# Fitting a nanobody to an anti-sigma factor antagonist

An arginine stood out on one helix of the target, a long, positively charged side chain beside a patch of leucines and small residues. That patch belonged to an anti-sigma factor antagonist from Streptomyces, and it formed part of the site for the nanobody variants compared here. All structures and outcomes came from a prediction model rather than from measurement, so real binding may differ.

Target sequence: MLERSGMDITTSAELSAFVIGVHGDVDLHTAPALDAALAQALREKATRTVVDLSGTGFADSSILGSLLRALRDHREQGQRLILAGPMSDLVTRLFEVTGTLAAFETAPDARAAREQ

Starting nanobody: QVQLVESGGGLVQPGGSLRLSCAASGFLVKDNLVTWVRQAPGKGPEWIAVIVDDVPYERTDSTKGRFTISRDNAKNTLYLQMTSLKPEDTALYYCAKYDNRRVTLDYRGPGTQVTVSS

A model of the two together, with the target as the first chain:
Amino acid sequence: MLERSGMDITTSAELSAFVIGVHGDVDLHTAPALDAALAQALREKATRTVVDLSGTGFADSSILGSLLRALRDHREQGQRLILAGPMSDLVTRLFEVTGTLAAFETAPDARAAREQ
Amino acid sequence: QVQLVESGGGLVQPGGSLRLSCAASGFLVKDNLVTWVRQAPGKGPEWIAVIVDDVPYERTDSTKGRFTISRDNAKNTLYLQMTSLKPEDTALYYCAKYDNRRVTLDYRGPGTQVTVSS
């Protein structure tokens, strides 16, 4: 039996939002699953994509590659990309230390992200 | 030994342009996250731009699309093209390397001064 990832992605296509739940750590080995979900979000053409990071304890710079590509692609399609917390201390530190938090529209949780 | 050396700053009139360079040694810019940061007198550091996996991202709120990041992997150098410069862009501009293990910016250059004044 091959266990490839300690990360799981959930997706939910809702009336005005596509919600991606990220469960587990993001690194170069697990980021492709997030990339696939982000590509699916663009195909769904919802007015907003929500990336719910409340299930992610750690992320390295691989998540920034995924999210910045998605941000560019969403802007090109006129779709919003929103990062939903609460984020762990380590994920928060990544965004703060790299200065990239300001790049993203954020919400305190996925419920708020759906409505804002 | 990791080093970052910025250049290209100077005194420029409002509306002018500058291209800043950040030459790296001891690591490859294509394999690492390196950011442009500025710090004006009496203020904290302000993140400006990053390029990840050949996807550039520039801060748009304070720079209003006037700054563009790029890199030359063969020269192991990052660039920041600045246009339509304003007095509020006056600051020390430096680049800094991110460390995934420590979750910190562990190396930075000494910076290059940009002064926008009539």

Residues are numbered sequentially along each chain, not by an antibody scheme. At the start, the nanobody's CDR2 loop lay against the target helix carrying that arginine, Arg69. CDR3 reached from the target's Asp60 and Ser61 to the helix running from Arg93 to Thr98, while the binder's Leu33 in CDR1 and Trp47 in the framework both met target Thr98.

Each design was made from the best one so far, called the parent, and compared with it.

## Design 1: D53Q

Asp53 in CDR2 formed a salt bridge with the target's Arg69. Its replacement with glutamine was modeled, and it appeared to enhance binding. Gln53 hydrogen-bonded to the same arginine, while the binder's Trp47 gained packing and a backbone hydrogen bond at target Val97, and its Val52 reached target Leu64. A longer, neutral side chain may have let these other residues settle closer. D53Q was carried forward.

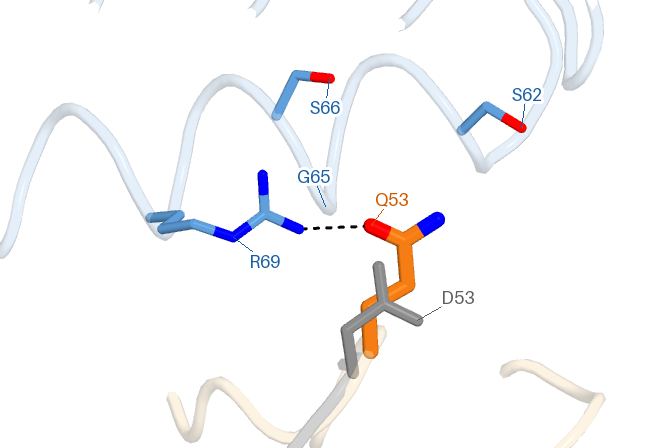
D53Q, with the old side chain in gray, the new one in orange, and target residues including Gly65 and Arg69 in blue. Only one of the repeated predictions is pictured each time, with dashes for its possible hydrogen bonds; the discussion ignores those that don't recur across predictions.

## Design 2: Y98M

Tyr98 in CDR3 rested against the target's Ser61, Leu94, Val97 and Thr98. With methionine there, engagement with the target was expected to be impaired. Met98 kept the hydrophobic contacts with Leu94 and Val97 but lost Ser61 and Thr98. A slender, flexible chain probably filled this space less well than a ring, and new packing by the binder's Val52 and Val103 did not compensate.

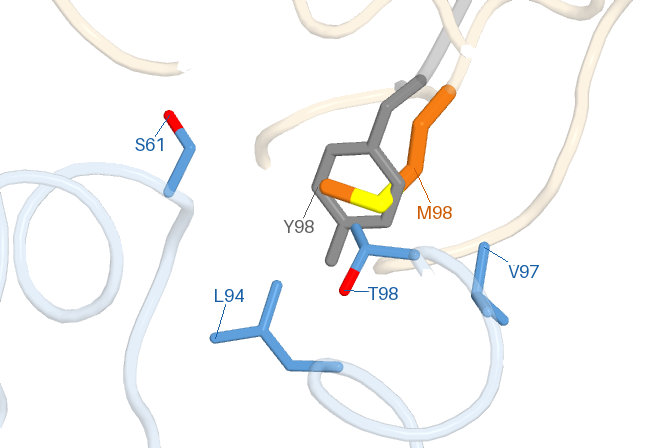
Y98M among the target's Ser61, Leu94, Val97 and Thr98.

## Design 3: Y57M and Y98L

Tyr57 in CDR2 lay on the target's Leu68, Thr100 and Ala103 and hydrogen-bonded to the Ala103 backbone, while Tyr98 bridged target Ser61 and the Val97 helix. Against the parent, predicted binding with methionine and leucine in their places was far weaker. Met57 lost Leu68 and the hydrogen bond, and Leu98 only grazed the tyrosine's former partners. Both replacements likely thinned the packing, though their shares could not be separated.

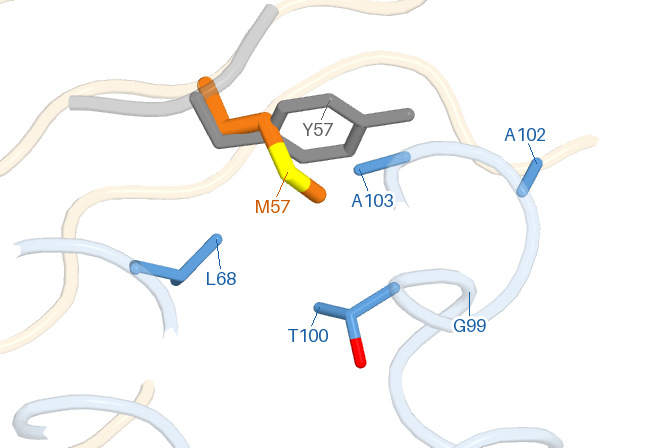
Y57M beside the target's Leu68, Thr100 and Ala103.

## Design 4: V50S

Val50 in CDR2 made only glancing contact with the target's Thr100. Serine was modeled here and appeared to impair binding. Ser50 had no lasting contact with the target, although the binder's Gln53 gained one with Gly65. The valine may have supplied useful nonpolar bulk that a small polar residue could not.

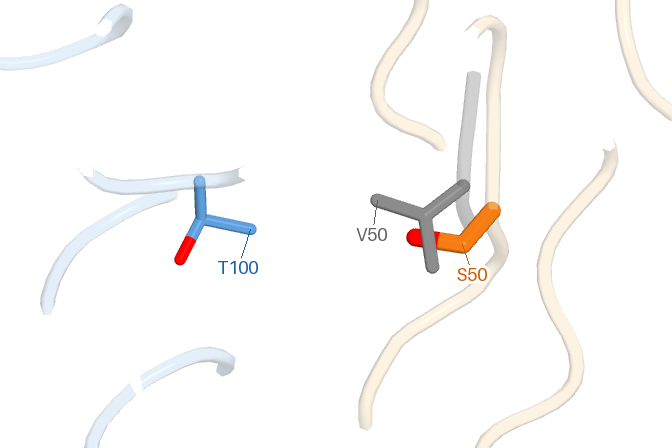
V50S near the target's Thr100.

## Design 5: V103Q

Val103 in CDR3 leaned on the target's Arg93 and hydrogen-bonded to it through its own backbone. When the binder took on glutamine, engagement was predicted to be preserved. Gln103 kept those interactions and added a hydrogen bond to the backbone of target Leu90. That bond perhaps only repaid the cost of ordering a flexible side chain and stripping away its water. The parent kept valine.

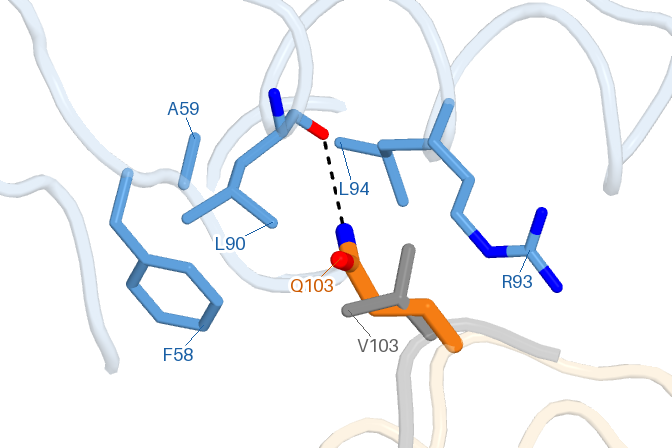
V103Q with the target's Phe58, Leu90, Arg93 and Leu94.

## Design 6: N100Q

Asn100 in CDR3 touched the target's Asp60 and hydrogen-bonded to both the backbone and side chain of Ser61. Compared with the parent, the glutamine version was computed to be about equivalent. Gln100 held on to Asp60 and the Ser61 backbone, which apparently sufficed, even though the side-chain bond vanished and the binder's Leu33 and Tyr98 drew away from Ser61. The replacement was not kept.

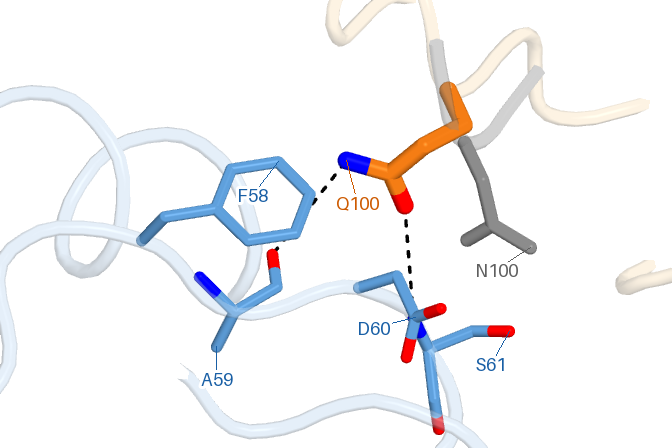
N100Q next to the target's Asp60 and Ser61.

## Design 7: N100S

The same asparagine, partner to the target's Asp60 and Ser61, was next shortened to serine. In the model, this appeared to weaken binding. Ser100 made no consistent target contact, and the binder's Tyr98 lost touch with Ser61. Serine can form hydrogen bonds, but here it was probably too short to reach a partner.

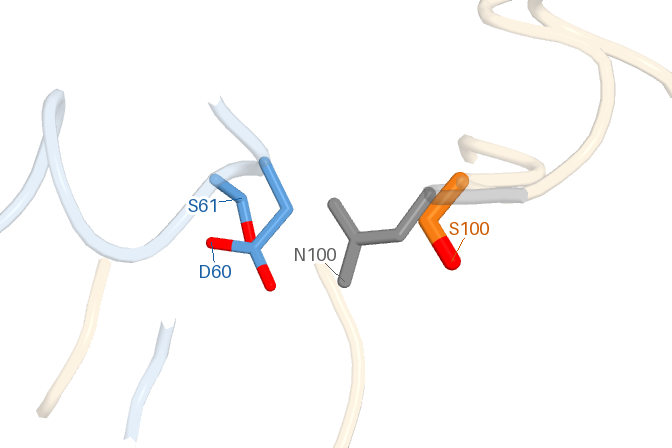
N100S with the target's Asp60 and Ser61.

## Design 8: Y98L and V103P

Leucine replaced Tyr98, which spanned the target's Ser61, Leu94, Val97 and Thr98, and proline replaced Val103, which lay on target Arg93. With this pair, engagement was expected to suffer. Pro103 retained the Arg93 interactions and added Leu94, but Leu98 reached only Val97 and Thr98. The binder's Leu33 also lost target Thr98, and its Asn100 lost Asp60 and the Ser61 backbone bond. The missing ring, a loop stiffened by proline, or both could have been responsible.

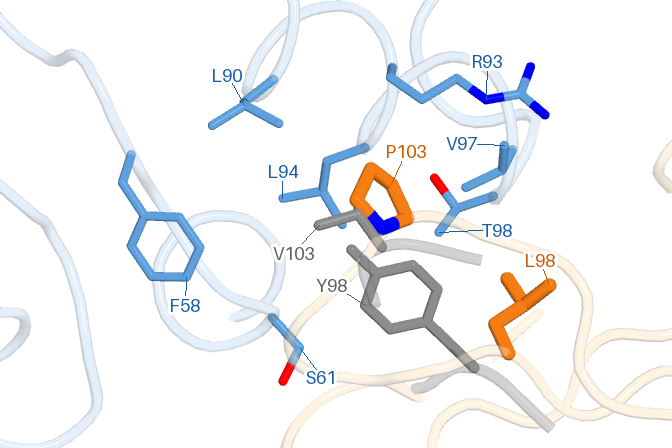
V103P and Y98L against target residues including Ser61, Arg93, Leu94 and Val97.

## Design 9: N100D and D106G

Asn100, at the target's Asp60 and Ser61, became aspartate, and Asp106, a CDR3 residue with no regular target contact, became glycine. Relative to the parent, predicted binding was stronger. Asp100, nearly the same shape as asparagine, preserved its packing and hydrogen bonds despite bringing a negative charge close to that of target Asp60. The contacts did not explain the gain, and neither replacement was tried alone. Both were carried forward.

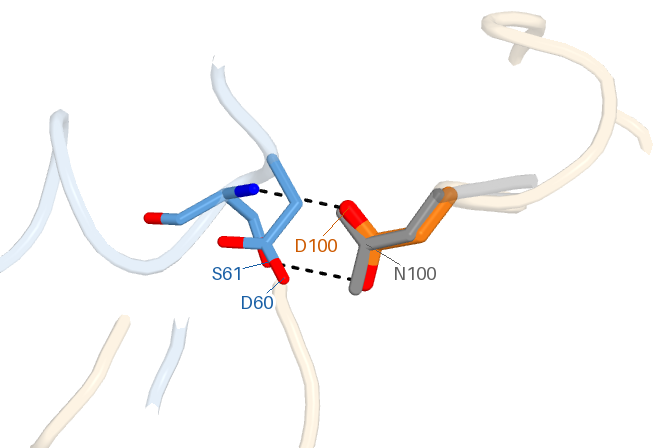
N100D alongside the target's Asp60 and Ser61.

## Design 10: Y98G

Glycine at binder position 98 removed the whole side chain that had met the target's Ser61, Leu94, Val97 and Thr98. Modeled binding appeared severely impaired. The nanobody could no longer be placed reliably on the target, which suggested that the ring helped anchor the entire interface.

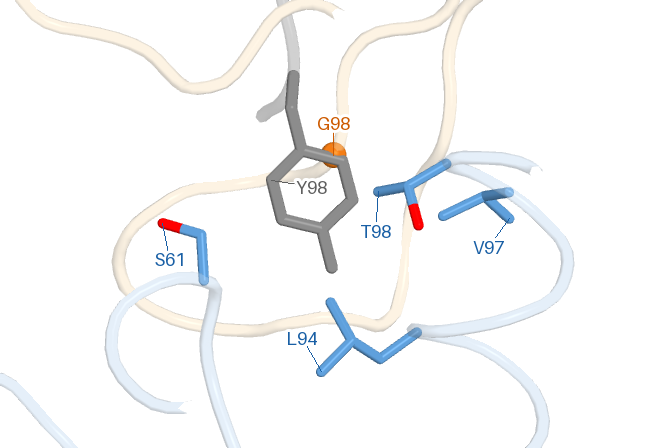
Y98G with the target's Ser61, Leu94, Val97 and Thr98.

## Design 11: V103L

In the current parent, Val103 simply rested on the target's Arg93. With the larger leucine, engagement was predicted to be impaired. Leu103 formed a backbone hydrogen bond to Arg93 but traded its packing there for contact with target Phe58. Since the tolerated glutamine had stayed against Arg93, losing that packing may have mattered more than size.

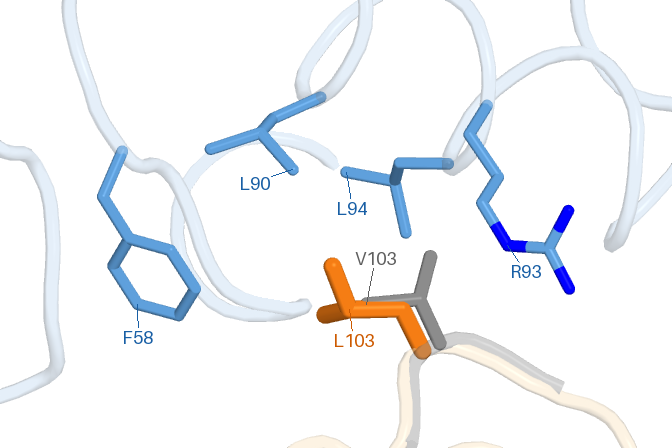
V103L near the target's Phe58, Leu90, Arg93 and Leu94.

## Design 12: L33Y and L105F

Leu33 in CDR1 touched the target's Ser61 and Thr98, and Leu105 in CDR3 touched its Val97. With tyrosine and phenylalanine in these positions, computed binding was far weaker than the parent's. No trustworthy arrangement of the complex emerged. The rings may have crowded spaces suited to leucine, but either replacement could have caused the loss.

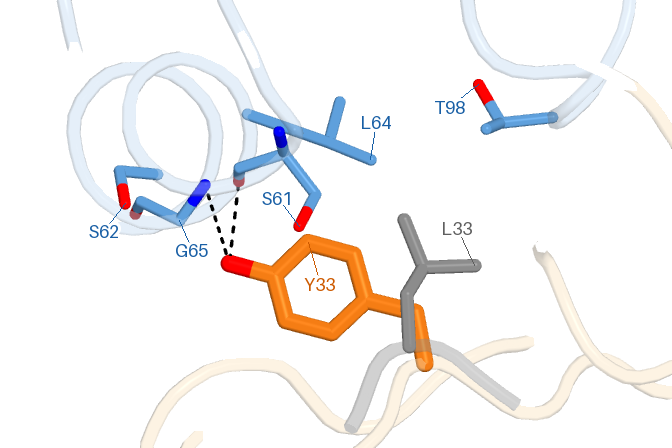
L33Y among target residues including Ser61, Leu64 and Thr98.

## Design 13: L33R

Here Leu33 alone was replaced, putting arginine at the contact with the target's Ser61 and Thr98. The model pointed to greatly impaired binding and offered no dependable placement of the nanobody. A long, charged side chain was probably hard to bury where the leucine's partners offered no opposite charge.

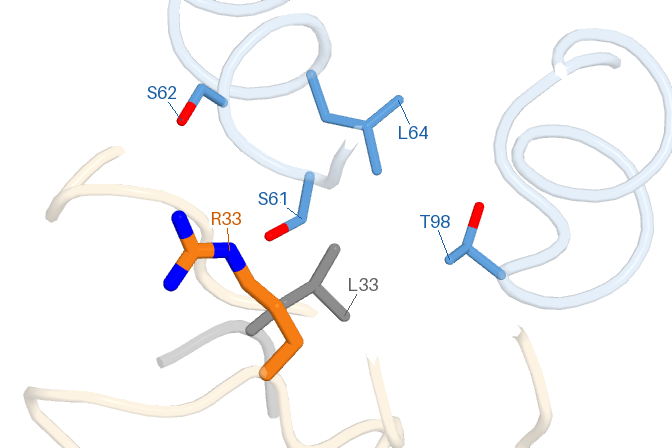
L33R with the target's Ser61, Ser62, Leu64 and Thr98.

## Design 14: Y98F

Phenylalanine removed only the hydroxyl from Tyr98, the ring lying against the target's Ser61, Leu94, Val97 and Thr98. Engagement was expected to be preserved. Phe98 kept all those partners, and the binder's Val103 picked up target Leu94. The ring, then, seemed to matter more than its hydroxyl. The parent retained tyrosine.

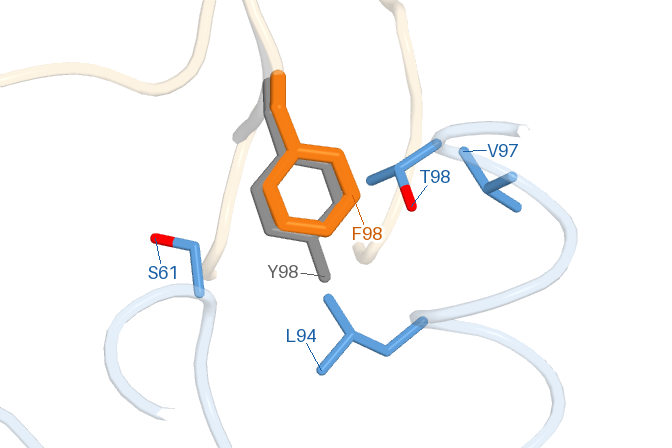
Y98F beside the target's Ser61, Leu94, Val97 and Thr98.

## Design 15: P56T

Pro56 in CDR2 had no persistent contact with the target. Set against the parent, the threonine variant was predicted to bind more strongly. Thr56 made no such contact either, but the binder's Leu33, Val50 and Val55 gained packing on the target's Leu64, Thr100 and Gly65, respectively. Releasing proline's backbone constraint may have let the loop and its neighbors fit more closely. P56T was carried forward.

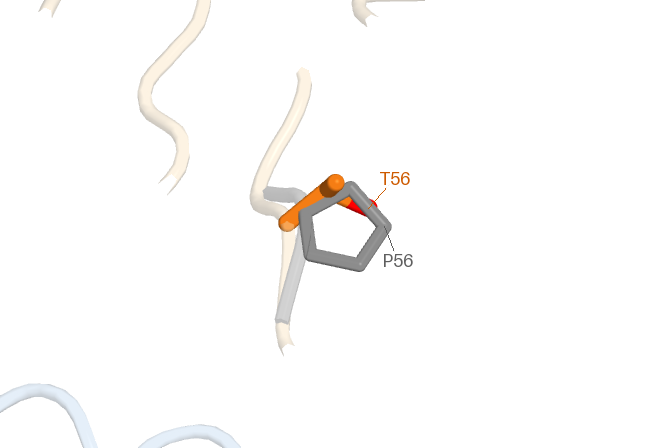
P56T, with no target residue close enough to be drawn.

## Design 16: Y98F

Phenylalanine was tried again in the parent carrying Thr56, where Tyr98 still met the target's Ser61, Leu94, Val97 and Thr98. As modeled, it appeared to leave binding essentially unaffected. Phe98 made the same contacts, again suggesting that the hydroxyl was dispensable. Tyrosine stayed.

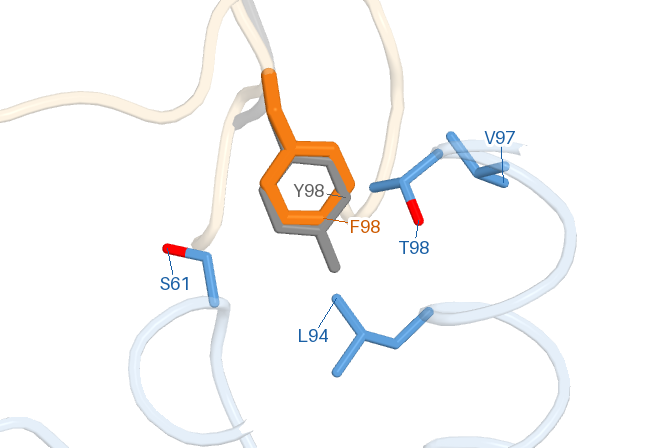
Y98F with the target's Ser61, Leu94, Val97 and Thr98.

## Design 17: L33P and Y98W

Proline replaced Leu33, which now touched the target's Ser61, Leu64 and Thr98, and tryptophan replaced Tyr98 between target Ser61 and the Val97 helix. With both, engagement was expected to be severely impaired. Pro33 kept only Ser61, while Trp98 held the helix but lost Ser61. The binder's Trp47 shifted its hydrogen bond from the backbone of target Val97 to that of Thr98, and its Val55 and Tyr57 lost target Gly65 and Thr100, respectively. The nanobody had probably been reseated, though neither replacement could be singled out.

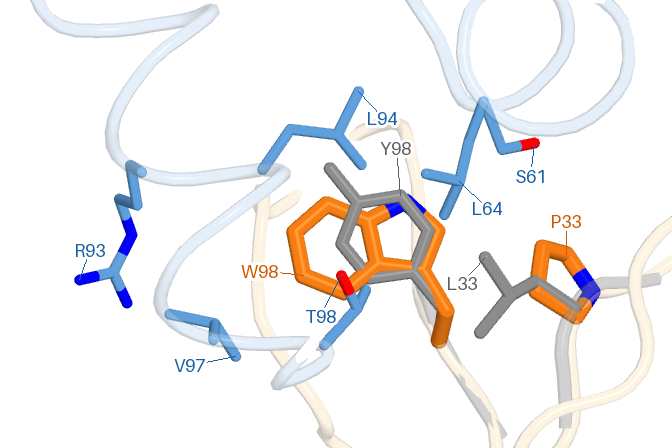
Y98W and L33P among target residues including Ser61, Leu64, Val97 and Thr98.

## The best design and what the target wanted

Design 15 was the best overall. It carried D53Q, P56T, N100D and D106G, had a confidently modeled interface, and was predicted to bind far better than the start.

Final nanobody: QVQLVESGGGLVQPGGSLRLSCAASGFLVKDNLVTWVRQAPGKGPEWIAVIVQDVTYERTDSTKGRFTISRDNAKNTLYLQMTSLKPEDTALYYCAKYDDRRVTLGYRGPGTQVTVSS

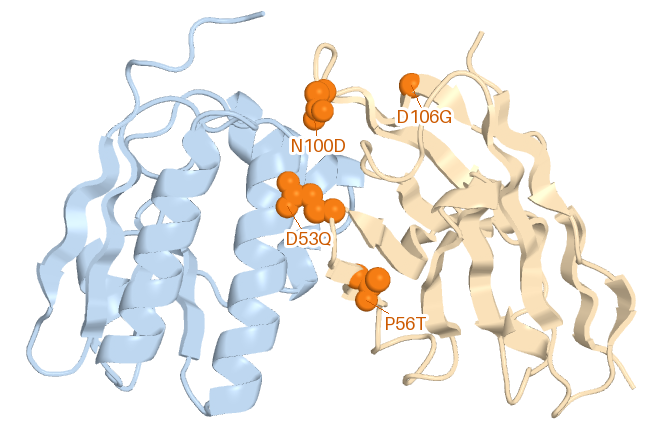
The final complex, with the target in pale blue, the binder in pale orange, and side chains that differ from the start as orange spheres.

The predictions favored tyrosine or phenylalanine at binder position 98, bridging the target's Ser61 and its Leu94, Val97 and Thr98. Around that ring they favored moderate aliphatic side chains: Leu33, Val50, Leu105 and Val103, with glutamine also tolerated at 103. The binder's Trp47 and Tyr57 supplied further aromatic packing, although neither they nor Leu105 were varied alone.

At the polar contacts, the predictions preferred glutamine to aspartate at binder position 53, facing target Arg69, with the neighboring Asp54 providing a salt bridge in the final model. Binder position 100 called for enough length to hydrogen-bond to the target's Ser61 backbone, as asparagine, glutamine and aspartate all did. Just off the interface, threonine was favored over proline at 56.

The predictions argued against methionine or glycine at 98, serine at 50 or 100, leucine at 103 and arginine at 33. Every design that gave up Leu33, or the single aromatic ring at 98, was predicted to bind less well than its parent.